# Designing an antibody against an actinomycete carrier domain

This site on a carrier domain-containing protein from Actinomycetes mixes exposed hydrophobic side chains with acidic groups and stretches of loop backbone. A binder has to cover the greasy parts while compensating any polar groups that it cuts off from water.

Target sequence: MPDATLTAELKDYLESEALIRFGEEITEDTDLFKAGVLDSFGYIALMNHLHERYGVELGEELLDSVRVSLRAIVELVEASAVPSAAHGEDGR

Starting antibody Fv: VH: QVQLQQPGAELVKPGASVKLSCKASGYTFTKNSIHWVKQRPGRGLEWIGRISPYSGLAKYNEKFKSKATLTVDKPSSTAYMQLSSLTSEDSAVYYCARNPPDIFTPIFYWGQGTTLTVSS VL: QAVVTQESALTTSPGETVTLTCRSSTGAVTTYNLANWVQEKPDHLFTGLIGGTSNRAPGVPARFSGSLIGDKAALTITGAQTEDEAIYFCALRVGTLLVFGGGTKLTVL

Folding the sequences together gives this model.
């Protein structure tokens, strides 16, 4: 289960920096990249934020996701903070 | 072809407001932020802000927060910048520009600019 | 607030290699600054050259390349041509803002 505090922090960040509001139109499962609200500026800003705020590197790993969403970003941040063999199963 | 079309010139009086347009074509309008940039001779380029055509929300350089208002009209694929309480310091060329959606090749595409002259 | 600094002017000759630099007051320039290079020719004709530090825009001649050199972003023109005489601006992403340098006037004689 995603950490509710982490989810709230990332939601607030994304609404402020990517110029979106989560609700009926953009949900926590919406592909932000396909929707066009997370462009090259937004992606680099997000990566820098994740690095500075949570101490993690998410570049290529996030790009391997089929869906770039709030839920997926939270899950990737949590997975990157916990060493796990599950990280070796990319490319499925 | 990605194109951002801007009127060539606007002449306005001090104290008035003006609304500058930037009509996009050649891509899905809601897919990219539109940036606005000010150029004065010898002053280089200043980033004013950006707007998401998807949400209509904008981010501003603090210097311009009380001067500029960014909006979009999705049906016409047009972004707008309104400049209020015009003074001679607002005389400049104003550009709209966009980022590509591809995060591996972030390239700005520029409009031709609108020359704004604020003169009594 | 962040300041982005470029050489004010450089002179080169046709066939020579010239390098323009872009420095940030906030520290070393990295790939996270998403360095962009834009060419301005007379009558406000802007052309995007390089984005994301080193990615050449479609249709830009191969003689233009972008890189990081030391603590700076750099635009290198290998085999400069007379039509390369222009003003070159860099822009850096600093926090949530985009900050332009003052521009470098390149003269090709």
């Amino acid at each position: 289960m995603p950490d509710a505090t982490l989810t709230a922090e990332l939601k607030d960040y994304l609404e402020s920096e990517a110029l979106i509001r989560f609700g009926e139109e953009i949900t926590e499962d919406t592909d932000l990249f396909k929707a066009g609200v997370l462009d090259s500026f937004g992606y680099i800003a997000l990566m820098n934020h994740l690095h500075e705020r949570y101490g993690v590197e998410l570049g290529e790993e996030l790009l391997d996701s089929v869906r770039v969403s709030l839920r997926a970003i939270v899950e990737l941040v949590e997975a990157s903070a916990v060493p796990s063999a599950a990280h070796g199963e990319d490319g499925r | 072809q990605v194109q951002l079309q801007q009127p060539g010139a606007e002449l306005v009086k001090p104290g008035a407001s003006v609304k500058l347009s930037c009509k996009a074509s050649g891509y899905t309008f809601t897919k990219n932020s539109i940036h606005w940039v000010k150029q004065r001779p010898g002053r280089g380029l200043e980033w004013i802000g950006r707007i998401s055509p998807y949400s209509g929300l904008a981010k501003y350089n603090e210097k311009f927060k009380s001067k500029a208002t960014l909006t979009v009209d999705k049906p016409s694929s047009t972004a707008y910048m309104q400049l209020s309480s015009l003074t001679s310091e607002d005389s400049a060329v104003y550009y709209c520009a966009r980022n590509p959606p591809d995060i591996f090749t972030p390239i700005f595409y520029w409009g031709q600019g609108t020359t704004l002259t604020v003169s009594s | 607030q962040a300041v982005v600094t470029q050489e004010s002017a450089l002179t080169t000759s046709p066939g020579e290699t010239v390098t323009l630099t872009c420095r940030s007051s906030t520290g070393a320039v990295t790939t996270y600054n998403l360095a962009n290079w834009v060419q301005e020719k007379p009558d406000h004709l802007f052309t995007g050259l390089i984005g994301g530090t080193s990615n050449r825009a479609p249709g830009v001649p191969a003689r233009f390349s972008g890189s990081l050199i030391g603590d700076k972003a750099a635009l290198t023109i290998t085999g400069a041509q007379t039509e390369d005489e222009a003003i070159y601006f860099c822009a850096l992403r600093v926090g949530t803002l985009l900050v332009f340098g003052g521009g470098t006037k390149l003269t090709v004689l």

All structures and changes in binding here come from computation, not measurement. H: and L: mark the antibody's heavy and light chains, target residues have no prefix, and numbering runs sequentially along each chain. Each mutant is made from the running best, initially the starting design.

## H:L57W and H:F108V

H:L57 in CDR-H2 rests against L19, I20 and R21, while H:F108 in CDR-H3 has no steady partner. The binder bearing these substitutions is predicted to stick to the target worse than the running best. Its placement is uncertain. Tryptophan may be too bulky for the target's loop, though H:F108V could also contribute.

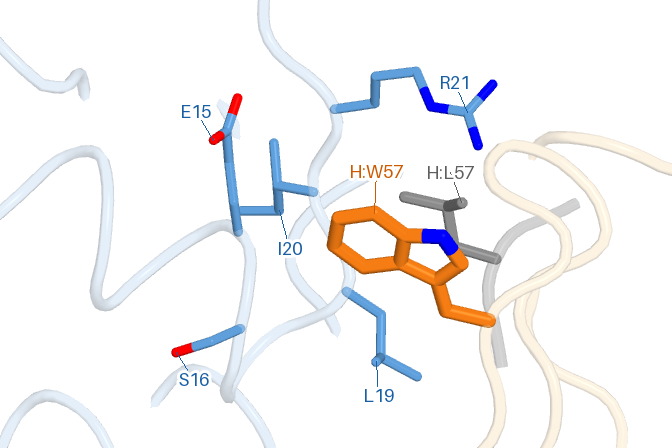
H:L57W beside L19, I20 and R21, with the old side chain gray, the new one orange and target residues blue. Dashes in these pictures mark polar contacts in a single prediction; only those that persist from model to model count as bonds in the text.

## H:D102Q and H:I103V

In CDR-H3, H:D102 grazes S40, and H:I103 lies against F33, S40 and Y43. With these substitutions, the modelled complex stays about as stable as before. Valine keeps the same partners, and H:Q102 makes a backbone hydrogen bond with S40. A smaller aliphatic side chain seems acceptable at H:103, but neither substitution is kept.

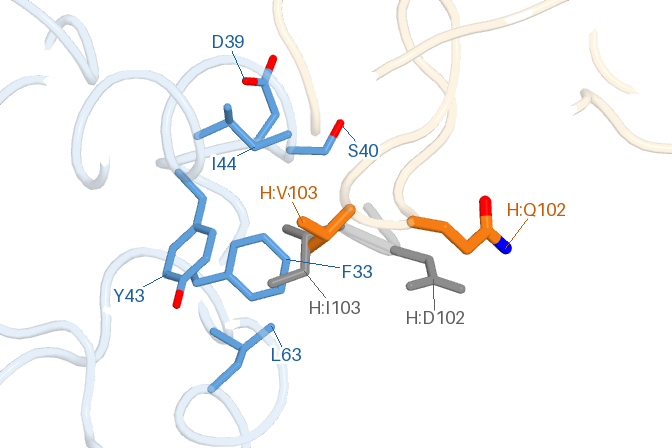
H:I103V and H:D102Q with F33, S40 and Y43.

## H:T30P, H:Y54E and H:L57H

H:T30 in CDR-H1 brushes G36, H:Y54 in CDR-H2 covers I26 and V37, and H:L57 meets L19, I20 and R21. Predicted binding by this mutant trails that of the running best. No reliable arrangement emerges, but glutamate and histidine plausibly suit these largely nonpolar partners poorly.

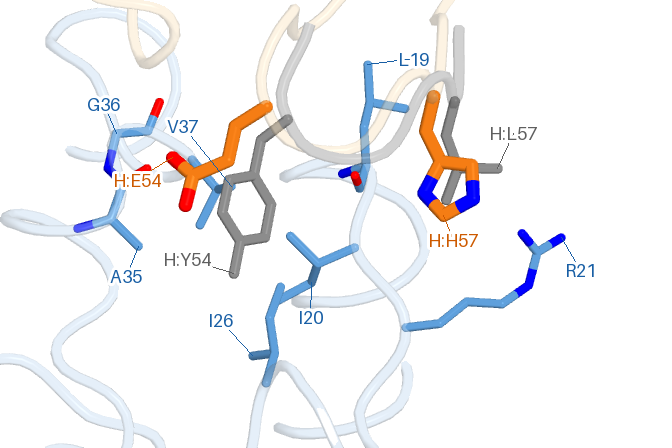
H:L57H and H:Y54E overlaid on the earlier pose, near L19, I26 and V37.

## H:A58P and L:Y32T

H:A58 in CDR-H2 just reaches L19, and L:Y32 in CDR-L1 hydrogen-bonds to E57. The binder bearing this pair is expected to stick about as well as the running best, which stays unchanged. Threonine touches N48 instead, and new contacts elsewhere with D39 and F41 may offset the lost bond.

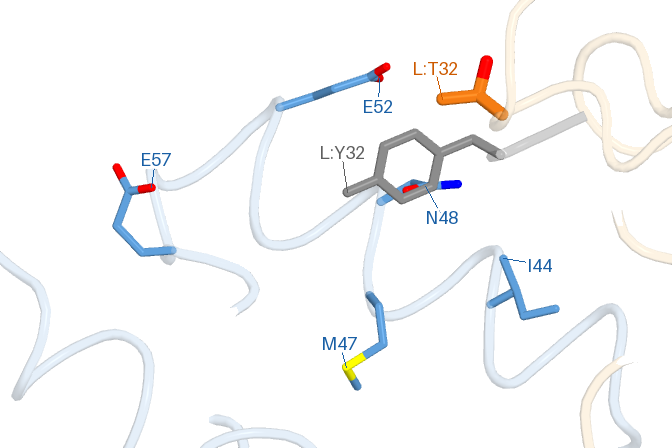
L:Y32T with N48 and E57.

## H:P101F and H:P106E

These CDR-H3 prolines skim F33 and S40, respectively. After their replacement, the computed complex holds much as before, and the pair is not kept. H:F101 lies along G36 through D39, and H:E106 hydrogen-bonds to S40. The contacts do not explain why these additions bring no gain.

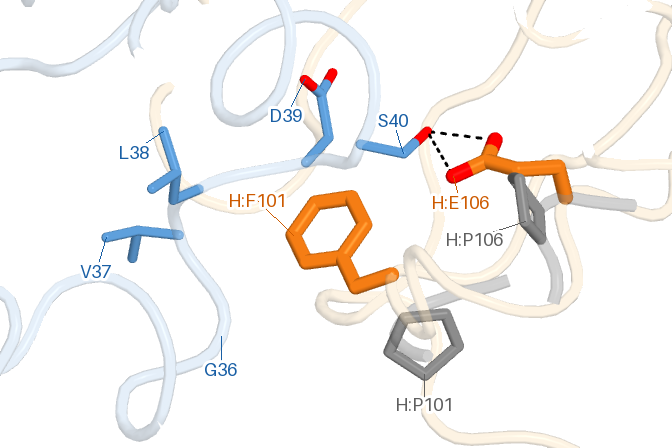
H:P101F and H:P106E beside G36 through S40.

## H:Y54T and H:L57V

H:Y54 covers I26 and V37, and H:L57 lies along L19 through R21. Predicted binding by this mutant falls behind that of the running best. Its position is unresolved, but the shorter, β-branched side chains may fail to reach those surfaces.

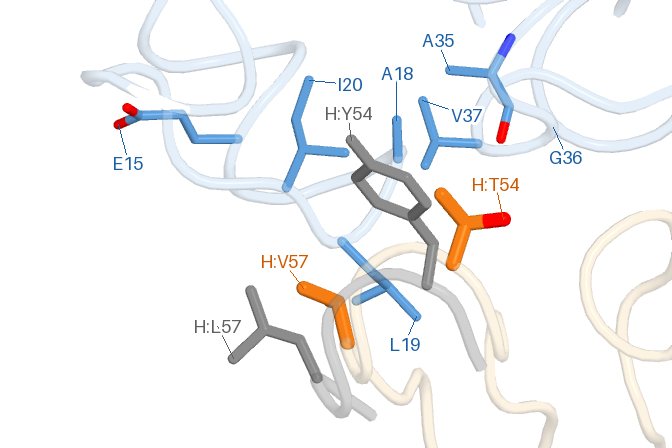
H:Y54T and H:L57V overlaid on the earlier pose, near L19, I20 and V37.

## H:S52N and H:P106L

H:S52 in CDR-H2 touches L19, and H:P106 skims S40. The binder bearing both substitutions is predicted to stick better than the running best, and replaces it. Asparagine hydrogen-bonds to the backbone of L19 and V37, while leucine settles against F41. Nearby, H:Y54 gains a hydrogen bond to E25 and H:K59 a salt bridge to E17. Satisfying loop backbone and covering an aromatic ring could both help, and their effects cannot be separated.

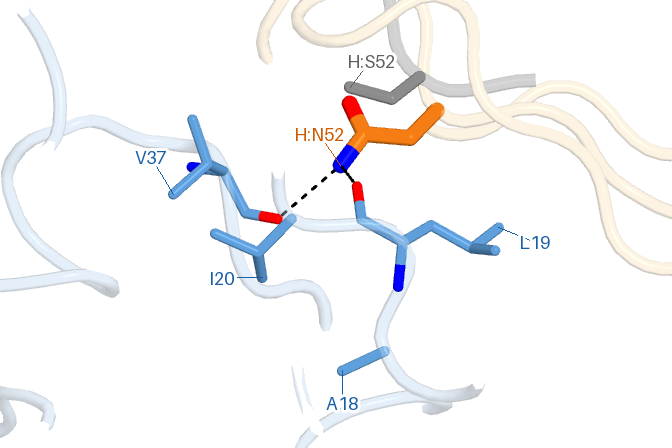
H:S52N among A18, L19, I20 and V37.

## H:L57F and H:I103N

H:L57 now meets L19 and R21, and H:I103 contacts F33, S40, Y43 and L63. Owing to these substitutions, the modelled complex weakens greatly and has no dependable geometry. An amide probably fits the mostly hydrophobic surroundings of H:103 badly, and phenylalanine may crowd the L19 loop.

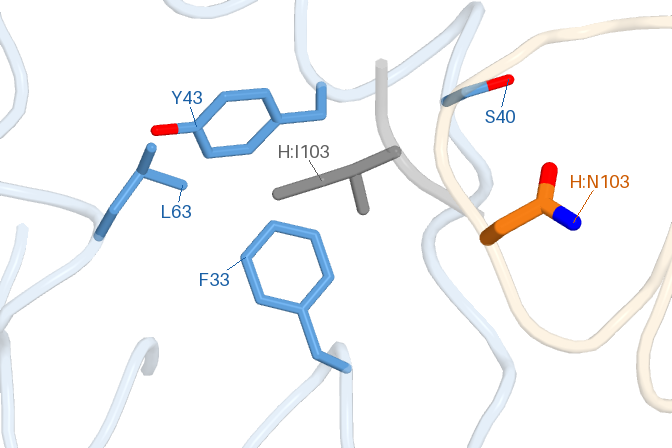
H:I103N overlaid on the earlier pose, near F33, Y43 and L63.

## H:S55A and H:L57I

H:S55 in CDR-H2 makes backbone hydrogen bonds with L19 and R21, both also touched by H:L57. Computed binding by this mutant trails that of the running best. Isoleucine keeps leucine's partners, but alanine only grazes R21, so the missing hydrogen bonds are a likely cost.

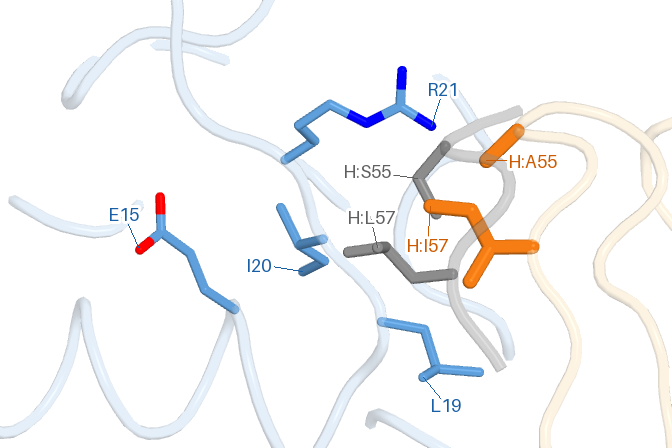
H:L57I and H:S55A beside L19 and R21.

## H:P100Q, L:T96S and L:L98R

H:P100 in CDR-H3 brushes S40. In CDR-L3, L:T96 hydrogen-bonds to E17 and L:L98 leans on F41. The binder bearing these substitutions is predicted to stick far worse than the running best. It cannot be placed reliably, though a charged arginine beside F41 is one plausible cause.

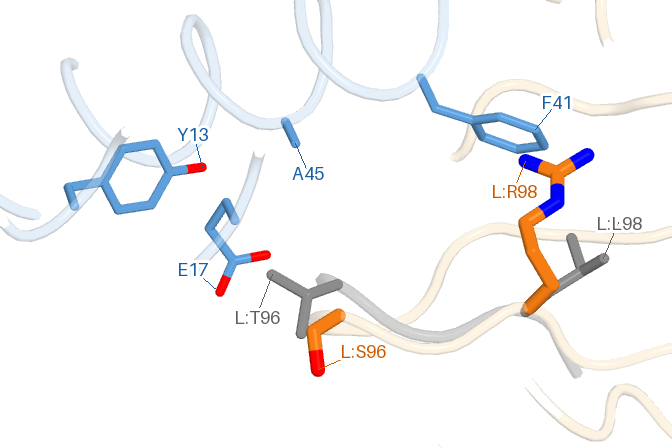
L:T96S and L:L98R with E17 and F41.

## H:K31R, H:I103L and L:R93F

H:K31 in CDR-H1 touches G36, H:I103 contacts F33, S40, Y43 and L63, and L:R93 in CDR-L3 lies against F41 and I44. Owing to these substitutions, the predicted complex strengthens greatly, and all three carry forward.

H:R31 adds a hydrogen bond to the K34 backbone, H:L103 meets S40, Y43 and I44, and L:F93 rests on F41. Elsewhere, H:S33 and H:N99 gain hydrogen bonds to D39. Exchanging a charge for a ring beside F41 probably makes that surface easier to bury, although no substitution is tested alone.

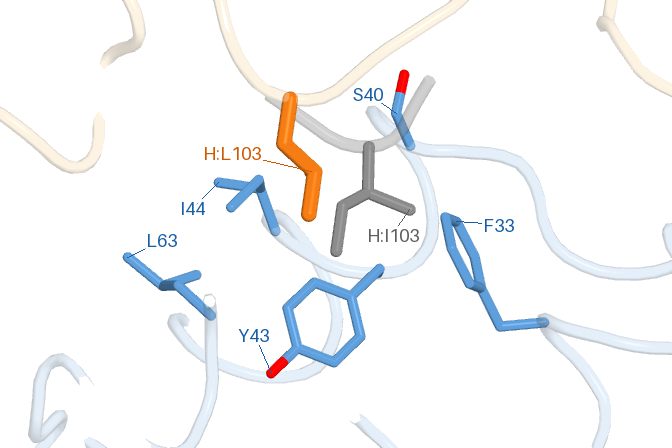
H:I103L with S40, Y43 and I44.

## H:I107T and L:Y32F

H:I107 in CDR-H3 has no lasting target contact. L:Y32 now lies against N48, H51 and L58, with a backbone hydrogen bond to N48. Predicted binding by this mutant surpasses that of the running best, so both substitutions are kept. Phenylalanine still touches N48 and L58, and threonine finds no steady partner. No new contact explains the gain, which might reflect easier desolvation or altered loop shape.

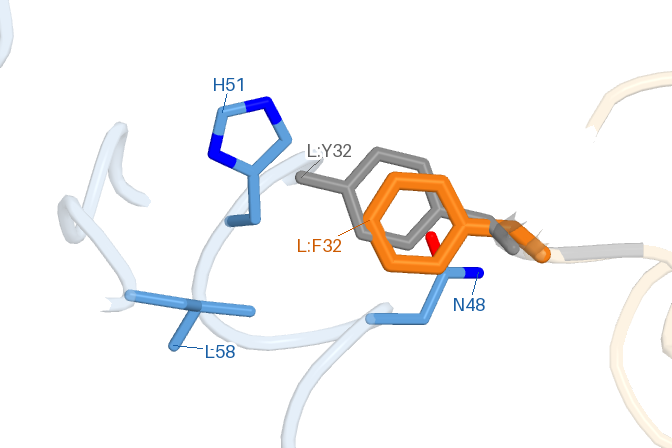
L:Y32F with N48, H51 and L58.

## H:K59G, H:D102L and H:L106E

H:K59 in CDR-H2 pairs with E17 and touches L19, H:D102 grazes S40, and H:L106 covers F41 and I44. The binder bearing these substitutions is expected to stick far worse than the running best. Glycine loses the salt bridge, and neither new CDR-H3 residue holds a contact. Glutamate at H:106 is tolerated in the earlier mutant where it replaces proline, so any cost there likely reflects losing leucine.

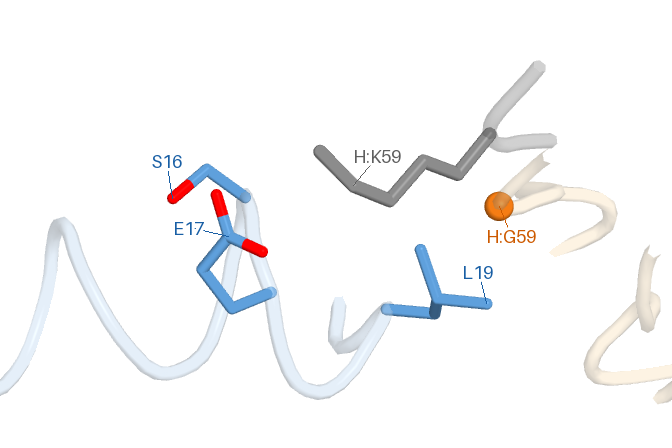
H:K59G with S16, E17 and L19.

## H:R31T and H:N99P

H:R31 bonds to the K34 backbone and touches G36, while H:N99 in CDR-H3 hydrogen-bonds to D39 and touches F41. Owing to this pair, the modelled complex weakens. The new residues still reach G36 and F41, but both hydrogen bonds disappear, as does some neighbouring contact with F41. Either loss could matter.

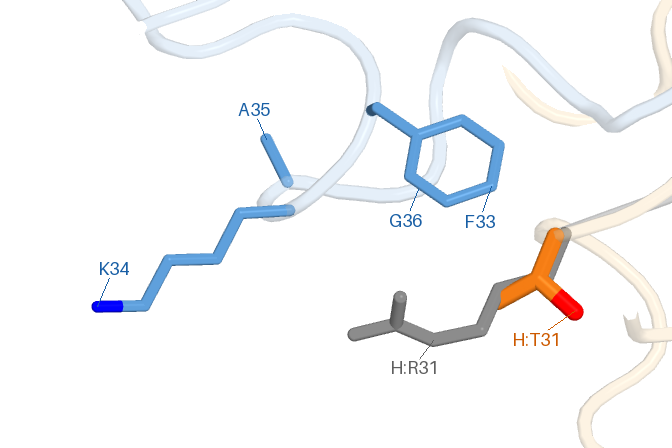
H:R31T with K34 and G36.

## H:R31L, H:N52W and H:Y54H

H:R31 bonds to the backbone of K34, and H:N52 to that of A18, L19 and V37. H:Y54 bonds to E25 and covers I26 and V37. Computed binding by this mutant falls far behind that of the running best. No trustworthy structure results, but tryptophan probably cannot fit between the loops that asparagine bridges.

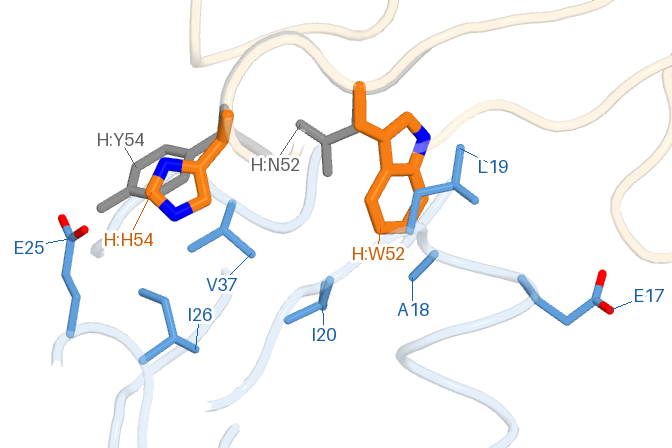
H:N52W and H:Y54H overlaid on the earlier pose, near L19, E25 and V37.

## H:N99Y and H:D102E

H:N99 engages D39 and F41, while H:D102 only skims S40. The binder bearing this pair is predicted to stick far worse than the running best. Tyrosine keeps F41 but loses D39, and glutamate has no steady partner. H:P100 and H:F108 also leave F41, suggesting that the larger ring disturbs CDR-H3.

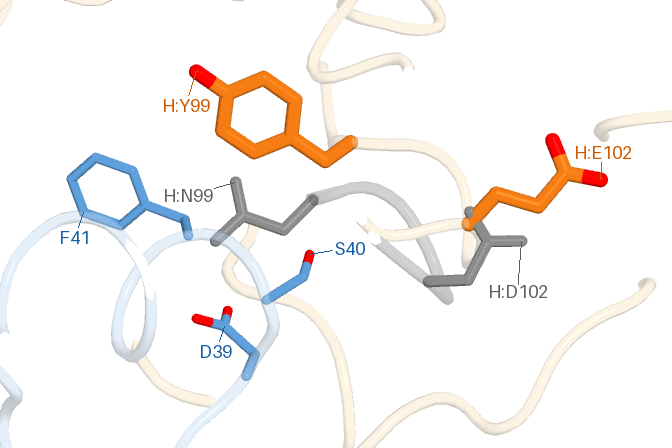
H:N99Y and H:D102E with D39, S40 and F41.

## H:N52R, H:L106D and L:L34N

H:N52 bridges the target's loops, while H:L106 and L:L34 of CDR-L1 cover F41 and I44. Owing to these substitutions, the computed complex weakens sharply, and its arrangement is uncertain. Arginine may be too long for the gap, and aspartate and asparagine probably make poor covers for a hydrophobic helix face.

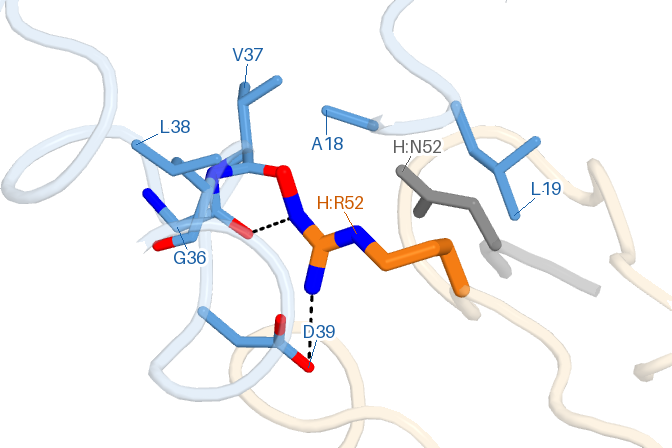
H:N52R with A18, L19 and V37.

## H:I51L, H:S55R and L:F32S

H:I51 in CDR-H2 has no steady partner, H:S55 bonds with L19 and R21, and L:F32 touches N48 and L58. Predicted binding by this mutant trails the running best by a wide margin. Its contacts cannot be assigned with confidence. Since an earlier mutant tolerates a small polar residue at L:32, crowding by arginine at H:55 is a reasonable suspect.

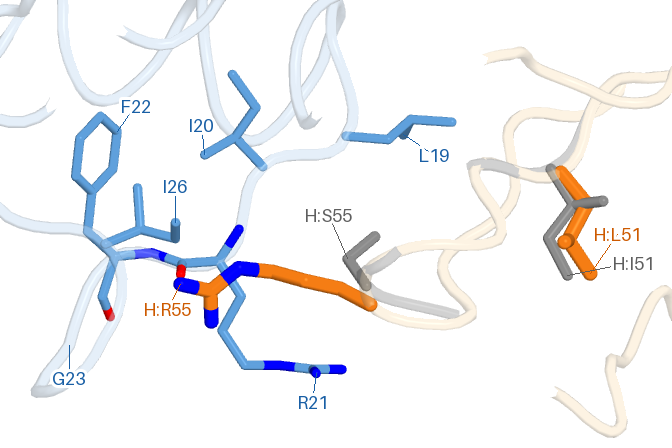
H:S55R and H:I51L overlaid on the earlier pose, near L19, I20 and R21.

## The design with H:K31R, H:S52N, H:I103L, H:P106L, H:I107T, L:Y32F and L:R93F

The overall best carries these substitutions. It is predicted to bind far better than the start, with a confidently modelled interface.

Final sequence: VH: QVQLQQPGAELVKPGASVKLSCKASGYTFTRNSIHWVKQRPGRGLEWIGRINPYSGLAKYNEKFKSKATLTVDKPSSTAYMQLSSLTSEDSAVYYCARNPPDLFTLTFYWGQGTTLTVSS VL: QAVVTQESALTTSPGETVTLTCRSSTGAVTTFNLANWVQEKPDHLFTGLIGGTSNRAPGVPARFSGSLIGDKAALTITGAQTEDEAIYFCALFVGTLLVFGGGTKLTVL

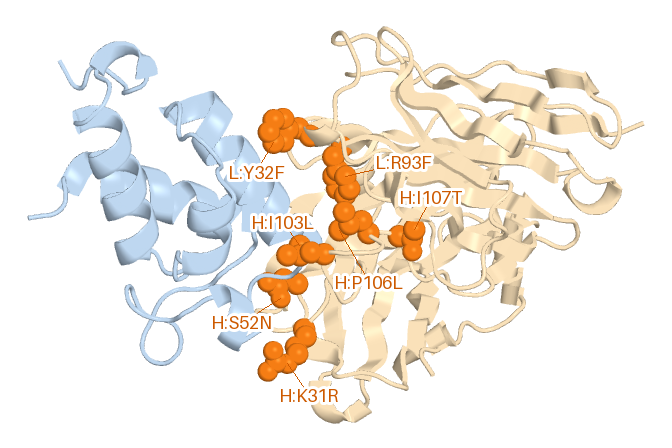
The final complex, with the target pale blue, the binder pale orange and side chains that differ from the start as orange spheres.

The predictions favor a nonpolar cover over the helix bearing F41 and I44: leucines at H:103, H:106 and L:34, and phenylalanines at L:93 and H:108. L:F32 extends this cover to N48 and L58.

Around it, they favor well-fitted hydrogen-bonding groups. Compact H:N52 and H:S55 meet the loop backbone around L19, H:N99 meets D39, and H:R31 reaches the K34 backbone. H:K59 supplies a positive charge for E17, while H:Y54 and H:L57 shield I26, V37 and L19.

They disfavor bulky residues at H:52, H:55 and H:99, replacement of H:Y54 or H:L57, and polar or charged groups in place of the aliphatic side chains facing the helix. Because every mutant combines substitutions, each of these single-position preferences remains an inference.